Q: The target is a WGR domain-containing protein.

Target sequence: MRKHYHGTLLDGTRRIIANALIRVYLANSIKLARIYSEKYNLKSVWGARTKTDEGGSFGFFIETDDYRNKEQAFKVESFKRGFVNMVADEINI

Starting minibinder: MKKLKSSDYTIMVAGTSEDGNGKDDKLEVFVGINEKVKVTKKFTFKNKKITLTATKNGIVRLTGKLSDISLDELLDIIEEALEEQ

A: All structures and outcomes here are computed, so each verdict on binding is a prediction rather than a measurement.

Q: What does I33L+D72S do to the starting design?

A: It is predicted to be harmless. On the binder's helix, Ser72 replaces Asp72's salt bridge to target Arg14 with a hydrogen bond and keeps the backbone bond, so a charge seems optional here. In the binder's second strand, Leu33 gives up only Ile33's faint touch on target Val84. The starting design remains the incumbent.

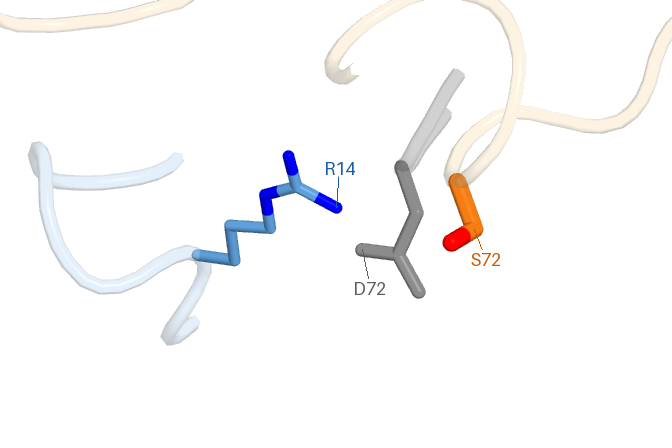
D72S beside target Arg14, with the old side chain gray, the new one orange and target residues blue. Dashes in these pictures mark polar contacts in a single prediction; the discussion ignores those that don't recur across predictions.

Q: How does A14S+F30M+L75W fare?

A: This mutant is less likely to bind, by the model, and has no reliable placement on the target. In the incumbent, first-strand Ala14 rests against target Tyr5, second-strand Phe30 covers target Met86, Ala88 and Ile91, and helical Leu75 leans on target Arg14. Added polarity, a lost ring or extra bulk could each disturb these contacts.

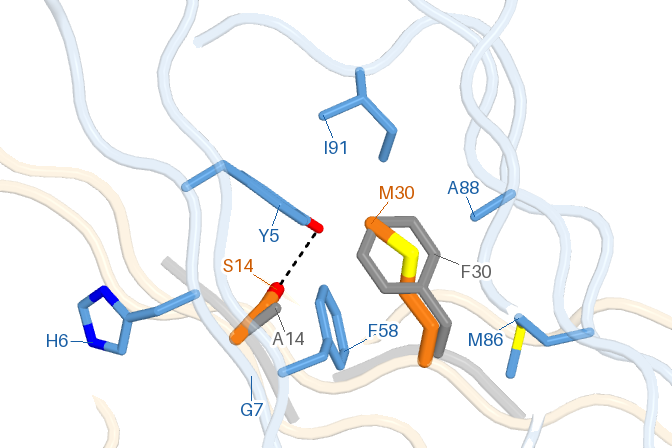
F30M and A14S near target Tyr5, Met86, Ala88 and Ile91.

Q: And M12Y+V31I+D72E?

A: A large predicted loss, with no trustworthy arrangement of the complex. The binder's first-strand Met12 normally nestles among target Leu9, Phe58, Val76 and Met86, a greasy pocket that may not accept a rigid, polar-tipped tyrosine. But the mutant also enlarges the side chains grazing target Met86 and pairing with target Arg14, so the cause is uncertain.

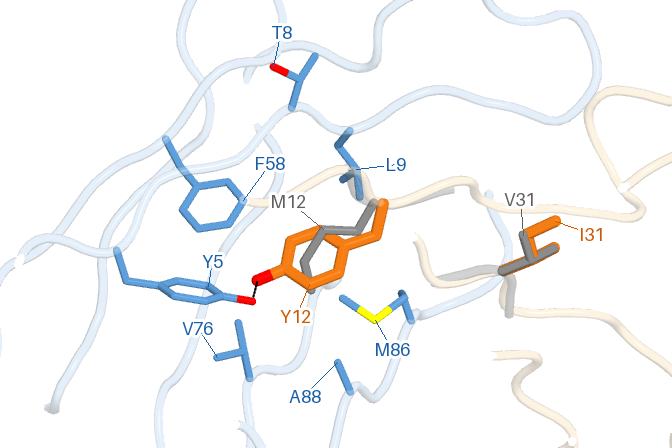
M12Y and V31I with target Leu9, Phe58, Val76 and Met86.

Q: What about V31K+D72E+E79R?

A: The combination is predicted to be harmful, and the model cannot place it with confidence. Binder Glu79 forms a salt bridge from the helix to target Arg14, which an arginine would likely repel. Lys31 brings charge near the target's hydrophobic Met86, while Glu72 keeps its charge but changes its reach. Any of these might contribute.

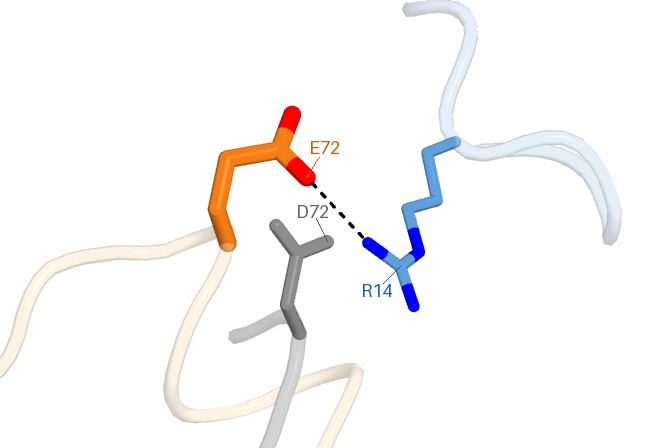
D72E beside target Arg14.

Q: What happens with L4T+K5Q+E18W?

A: The prediction hardly moves. All are in binder loops. Trp18 lies against target Met1 and Lys3, where Glu18 met only Met1. Thr4 drops a marginal contact with target Gly12, and position 5 stays clear of the target. Extra contact at this edge brings no evident benefit.

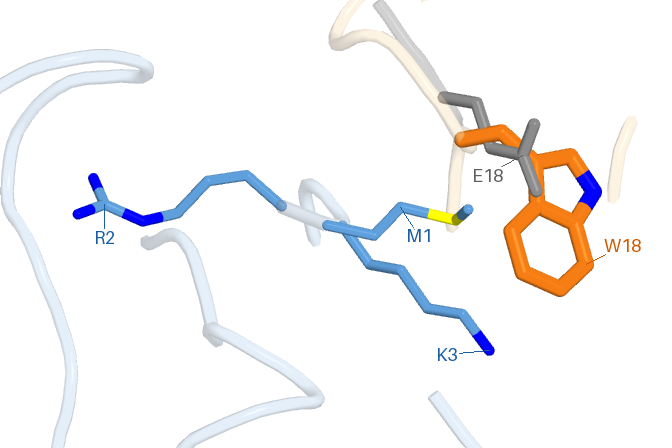
E18W with target Met1, Arg2 and Lys3.

Q: Does S6A+S67N change anything?

A: It is predicted to be neutral. Binder Ser6 only skims the target's Gly12 and Thr13 loop, whereas Ala6 settles against both and forms a backbone hydrogen bond with Gly12. Binder loop residue 67 is away from the target either way. The closer fit does not displace the incumbent.

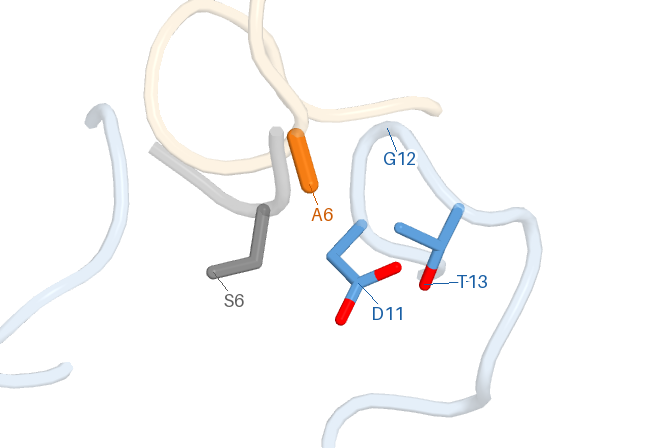
S6A with target Asp11, Gly12 and Thr13.

Q: Where does A14G+E18S+R61K land?

A: At a predicted loss. Without alanine's methyl, binder Gly14 only brushes target Tyr5, and Ser18 lets go of target Met1. In the binder's fifth strand, Lys61 loses the hydrogen bonds Arg61 made to the backbone of target Asp89 and Glu90, perhaps because it lacks arginine's broad hydrogen-bonding head. Binder Met12 and Thr16 pick up target Tyr5 but lose Val76 and Lys3, respectively.

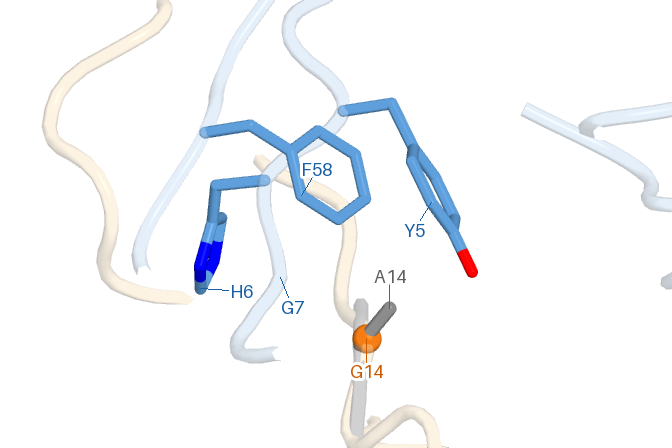
A14G with target Tyr5, His6, Gly7 and Phe58.

Q: What is the verdict on S6P+A14E+N34E?

A: It is far less likely to bind, by the model, which finds no convincing docked position. Glu14 puts a long, charged side chain where a methyl met target Tyr5, a plausible mismatch. Pro6 also stiffens the binder loop near target Gly12, and Glu34 adds charge near target Val84, so the blame cannot be assigned.

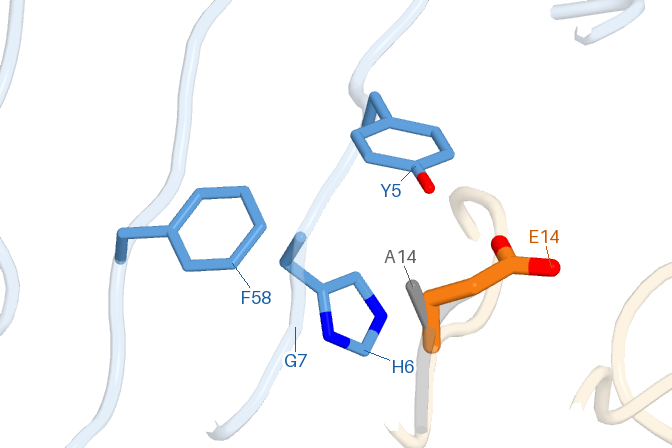
A14E with target Tyr5, His6, Gly7 and Phe58.

Q: How about L4I+S6N+M12V?

A: These mutations are predicted to be very harmful, leaving the placement unresolved. Binder loop residues 4 and 6 had only glancing contacts near target Gly12. That makes Val12 the natural suspect, since it is short, branched and probably unable to reach as far into the target's pocket as methionine.

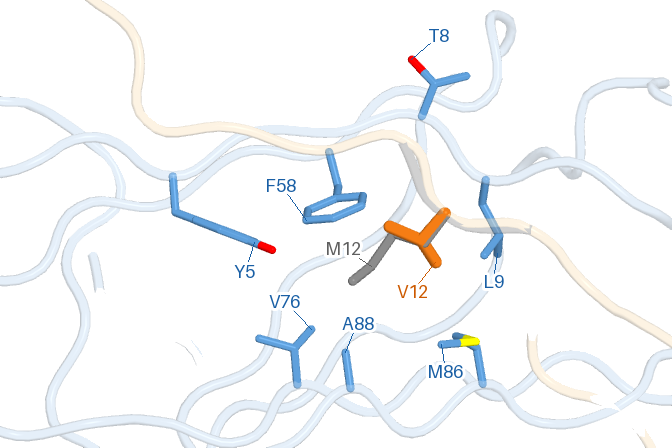
M12V with target Leu9, Phe58, Val76 and Met86.

Q: And I11V+I59T+D72S?

A: About even, by the model. First-strand Val11 keeps its backbone bond to target Leu10 but loses the snug side-chain contact. Fifth-strand Thr59 trades hydrophobic contact with target Val87 for a hydrogen bond to its backbone, and binder Asn57 now lies against that valine. Ser72 again hydrogen-bonds to target Arg14. The changes may offset one another or simply matter little.

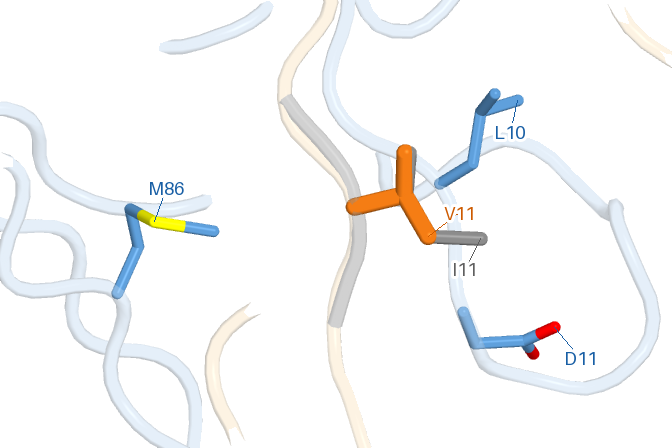
I11V with target Leu10, Asp11 and Met86.

Q: What comes of Y9L+M12F?

A: A predicted loss, without a dependable model of the complex. Leu9 replaces the first-strand tyrosine that rested on target Gly12. Phe12 is hydrophobic, yet its ring may fit the target's pocket less well than a flexible chain. Every Met12 replacement so far belongs to a losing mutant, though always alongside other mutations.

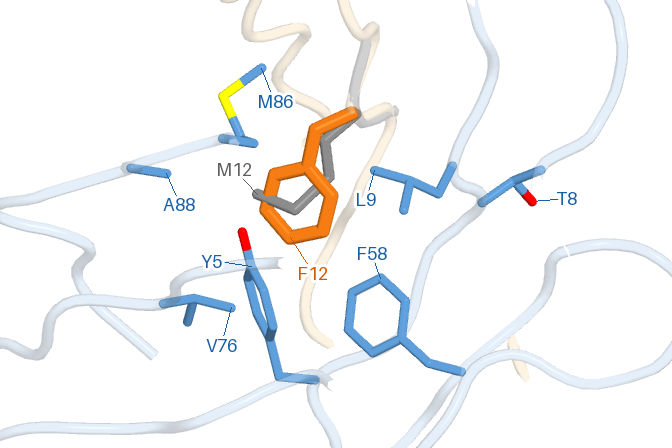
M12F with target Leu9, Phe58, Val76 and Met86.

Q: How does S7Y+Y9T+I59T compare?

A: It is more likely to bind, by the model, and becomes the incumbent. Binder Thr9 keeps the backbone bond and close contact with target Gly12, and threonine's preference for strands may help. Loop residue Tyr7, like the serine before it, only grazes target Val84. Thr59 again bonds to the backbone of target Val87, with binder Asn57 alongside. Since I59T also appeared in a neutral mutant, it cannot simply take the credit.

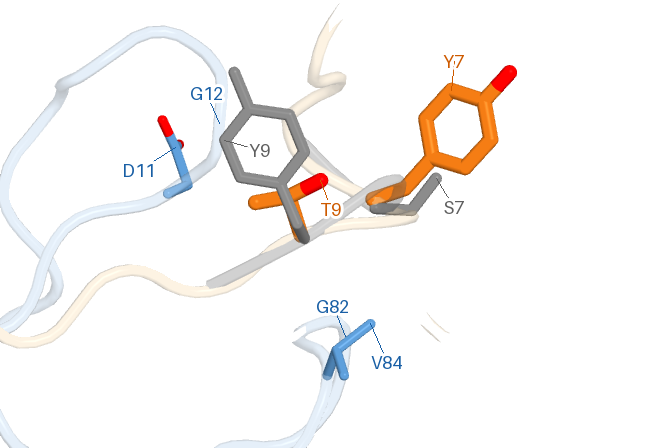
Y9T and S7Y with target Asp11, Gly12 and Val84.

Q: What does V13I+E18D+R61P do to this incumbent?

A: It makes binding less likely, by the model. First-strand Ile13 preserves the backbone bond to target Thr8, but the shorter Asp18 no longer reaches target Met1. Pro61 loses arginine's bond to the backbone of target Glu90, and binder Thr59 and Lys56 lose theirs to target Val87 and Asn28. Proline may distort the fifth strand, and new contacts with target Gly12 and Val84 do not compensate.

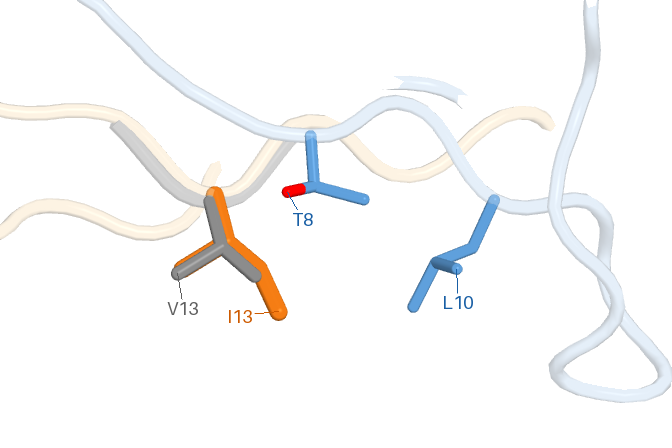
V13I with target Thr8 and Leu10.

Q: And G15T+G32S?

A: A predicted gain, so both mutations carry forward. Binder Thr15 keeps its backbone bond to target His6 and adds side-chain contact with it. In the second strand, Ser32 presses on target Met86, which glycine scarcely reached, and hydrogen-bonds to the backbone of target Val87. Replacing these glycines probably fills gaps and steadies the strands, though their separate shares are unknown.

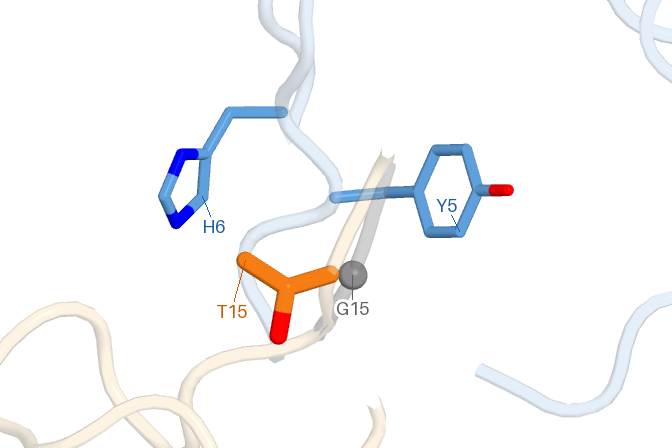
G15T with target Tyr5 and His6.

Q: What about S17D+N57D+T63S?

A: The set is predicted to be helpful and joins the incumbent. The contacts do not explain why. Like serine, first-strand Asp17 bonds to the backbone of target His4 and to target His6. Loop residue Asp57 stays against target Val87 but sits near the like-charged target Asp89, while fifth-strand Ser63 makes no lasting contact.

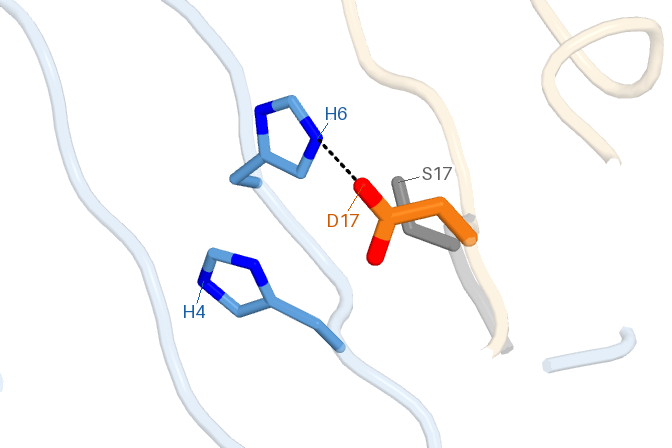
S17D with target His4 and His6.

Q: How does S6A+E18K+N47K do?

A: It is predicted to be harmless, and the incumbent stands. Binder Ala6 shifts its contact from target Thr13 to Asp11, and loop residue Lys47 stays off the interface. Lys18 gives up the salt bridge Glu18 now makes with target Lys3. Binder Thr16 also loses that lysine, but binder Lys26 is no longer near its like charge, which may balance things.

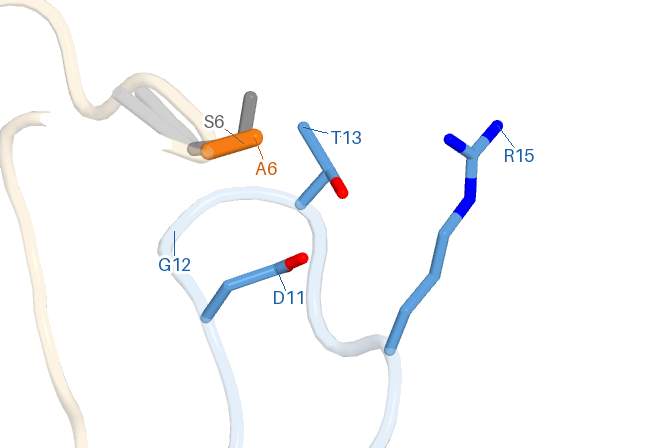
S6A with target Asp11, Gly12, Thr13 and Arg15.

Q: And S6A+E18K+I33L?

A: No real predicted change. Binder Ala6 again meets target Asp11, Lys18 again forfeits the salt bridge to target Lys3, and Leu33 brushes target Val84 as isoleucine did. Backbone hydrogen bonds appear from binder Gly20 to target Lys39 and from binder Asp72 to target Arg14, without a net benefit.

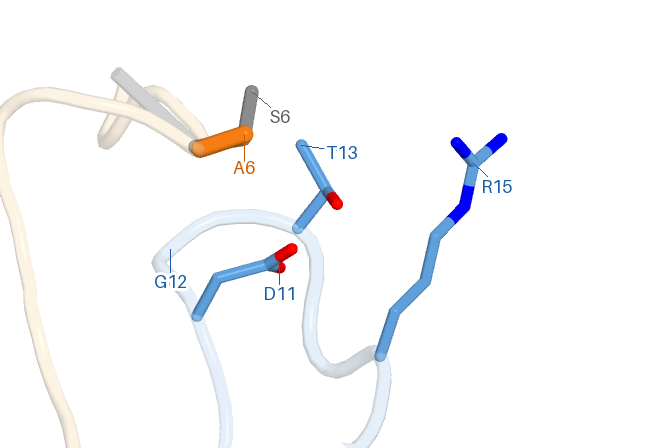
S6A near target Asp11, Gly12 and Thr13.

Q: What about S6A+E18K alone?

A: Binding is about as likely as for the incumbent, by the model. Binder Ala6 only skims the target loop from Asp11 to Thr13, and Lys18 sits loosely near target Met1 to Lys3. The salt bridge therefore seems dispensable in this setting, and adding N47K or I33L makes little difference.

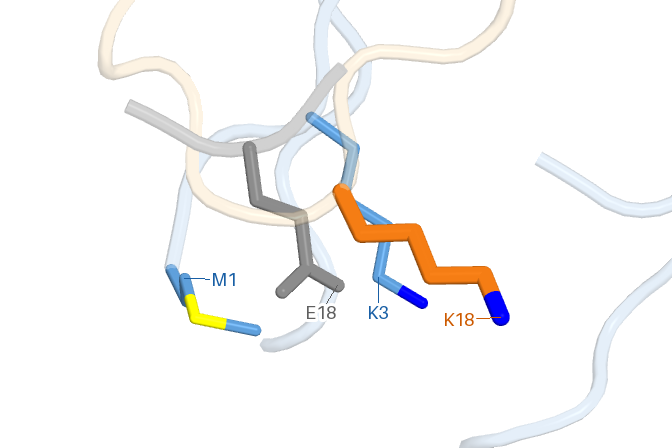
E18K with target Met1 and Lys3.

Q: Which design is best overall?

A: The incumbent carrying S7Y+Y9T+G15T+S17D+G32S+N57D+I59T+T63S. It is far more likely to bind than the starting design, by the model, and its predicted interface is confident.

Final sequence: MKKLKSYDTTIMVATTDEDGNGKDDKLEVFVSINEKVKVTKKFTFKNKKITLTATKDGTVRLSGKLSDISLDELLDIIEEALEEQ

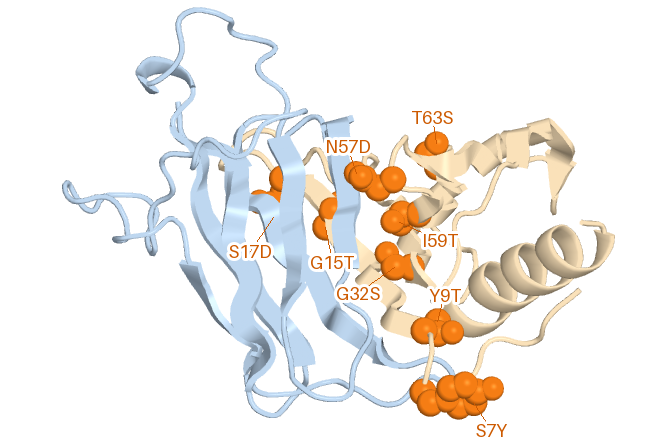
The whole final complex, with the target pale blue, the binder pale orange and side chains that differ from the start as orange spheres.

Q: What does this target want from a binder?

A: The predictions favor a strand that pairs through binder residues 9, 11, 13, 15 and 17 with the backbone of target Gly12, Leu10, Thr8, His6 and His4. Along it, they favor flexible, hydrophobic Met12 in the Leu9, Phe58, Val76 and Met86 pocket of the target, small Ala14 against target Tyr5, and threonine at 9 and 15.

Beside that strand, the favored design covers the target's Met86 to Ile91 stretch with hydrophobic Phe30 and small Ser32, while Thr59 and Arg61 hydrogen-bond to its backbone. An acidic helix face with Asp72, Asp76 and Glu79 holds target Arg14, although serine is tolerated at 72. Binder loop positions 4, 6 and 18 accept some variation.

The predictions argue against rings or valine at binder position 12, replacing Ala14 or Arg61, and positive charge facing target Arg14. Each warning is an inference, because those mutations always came with others.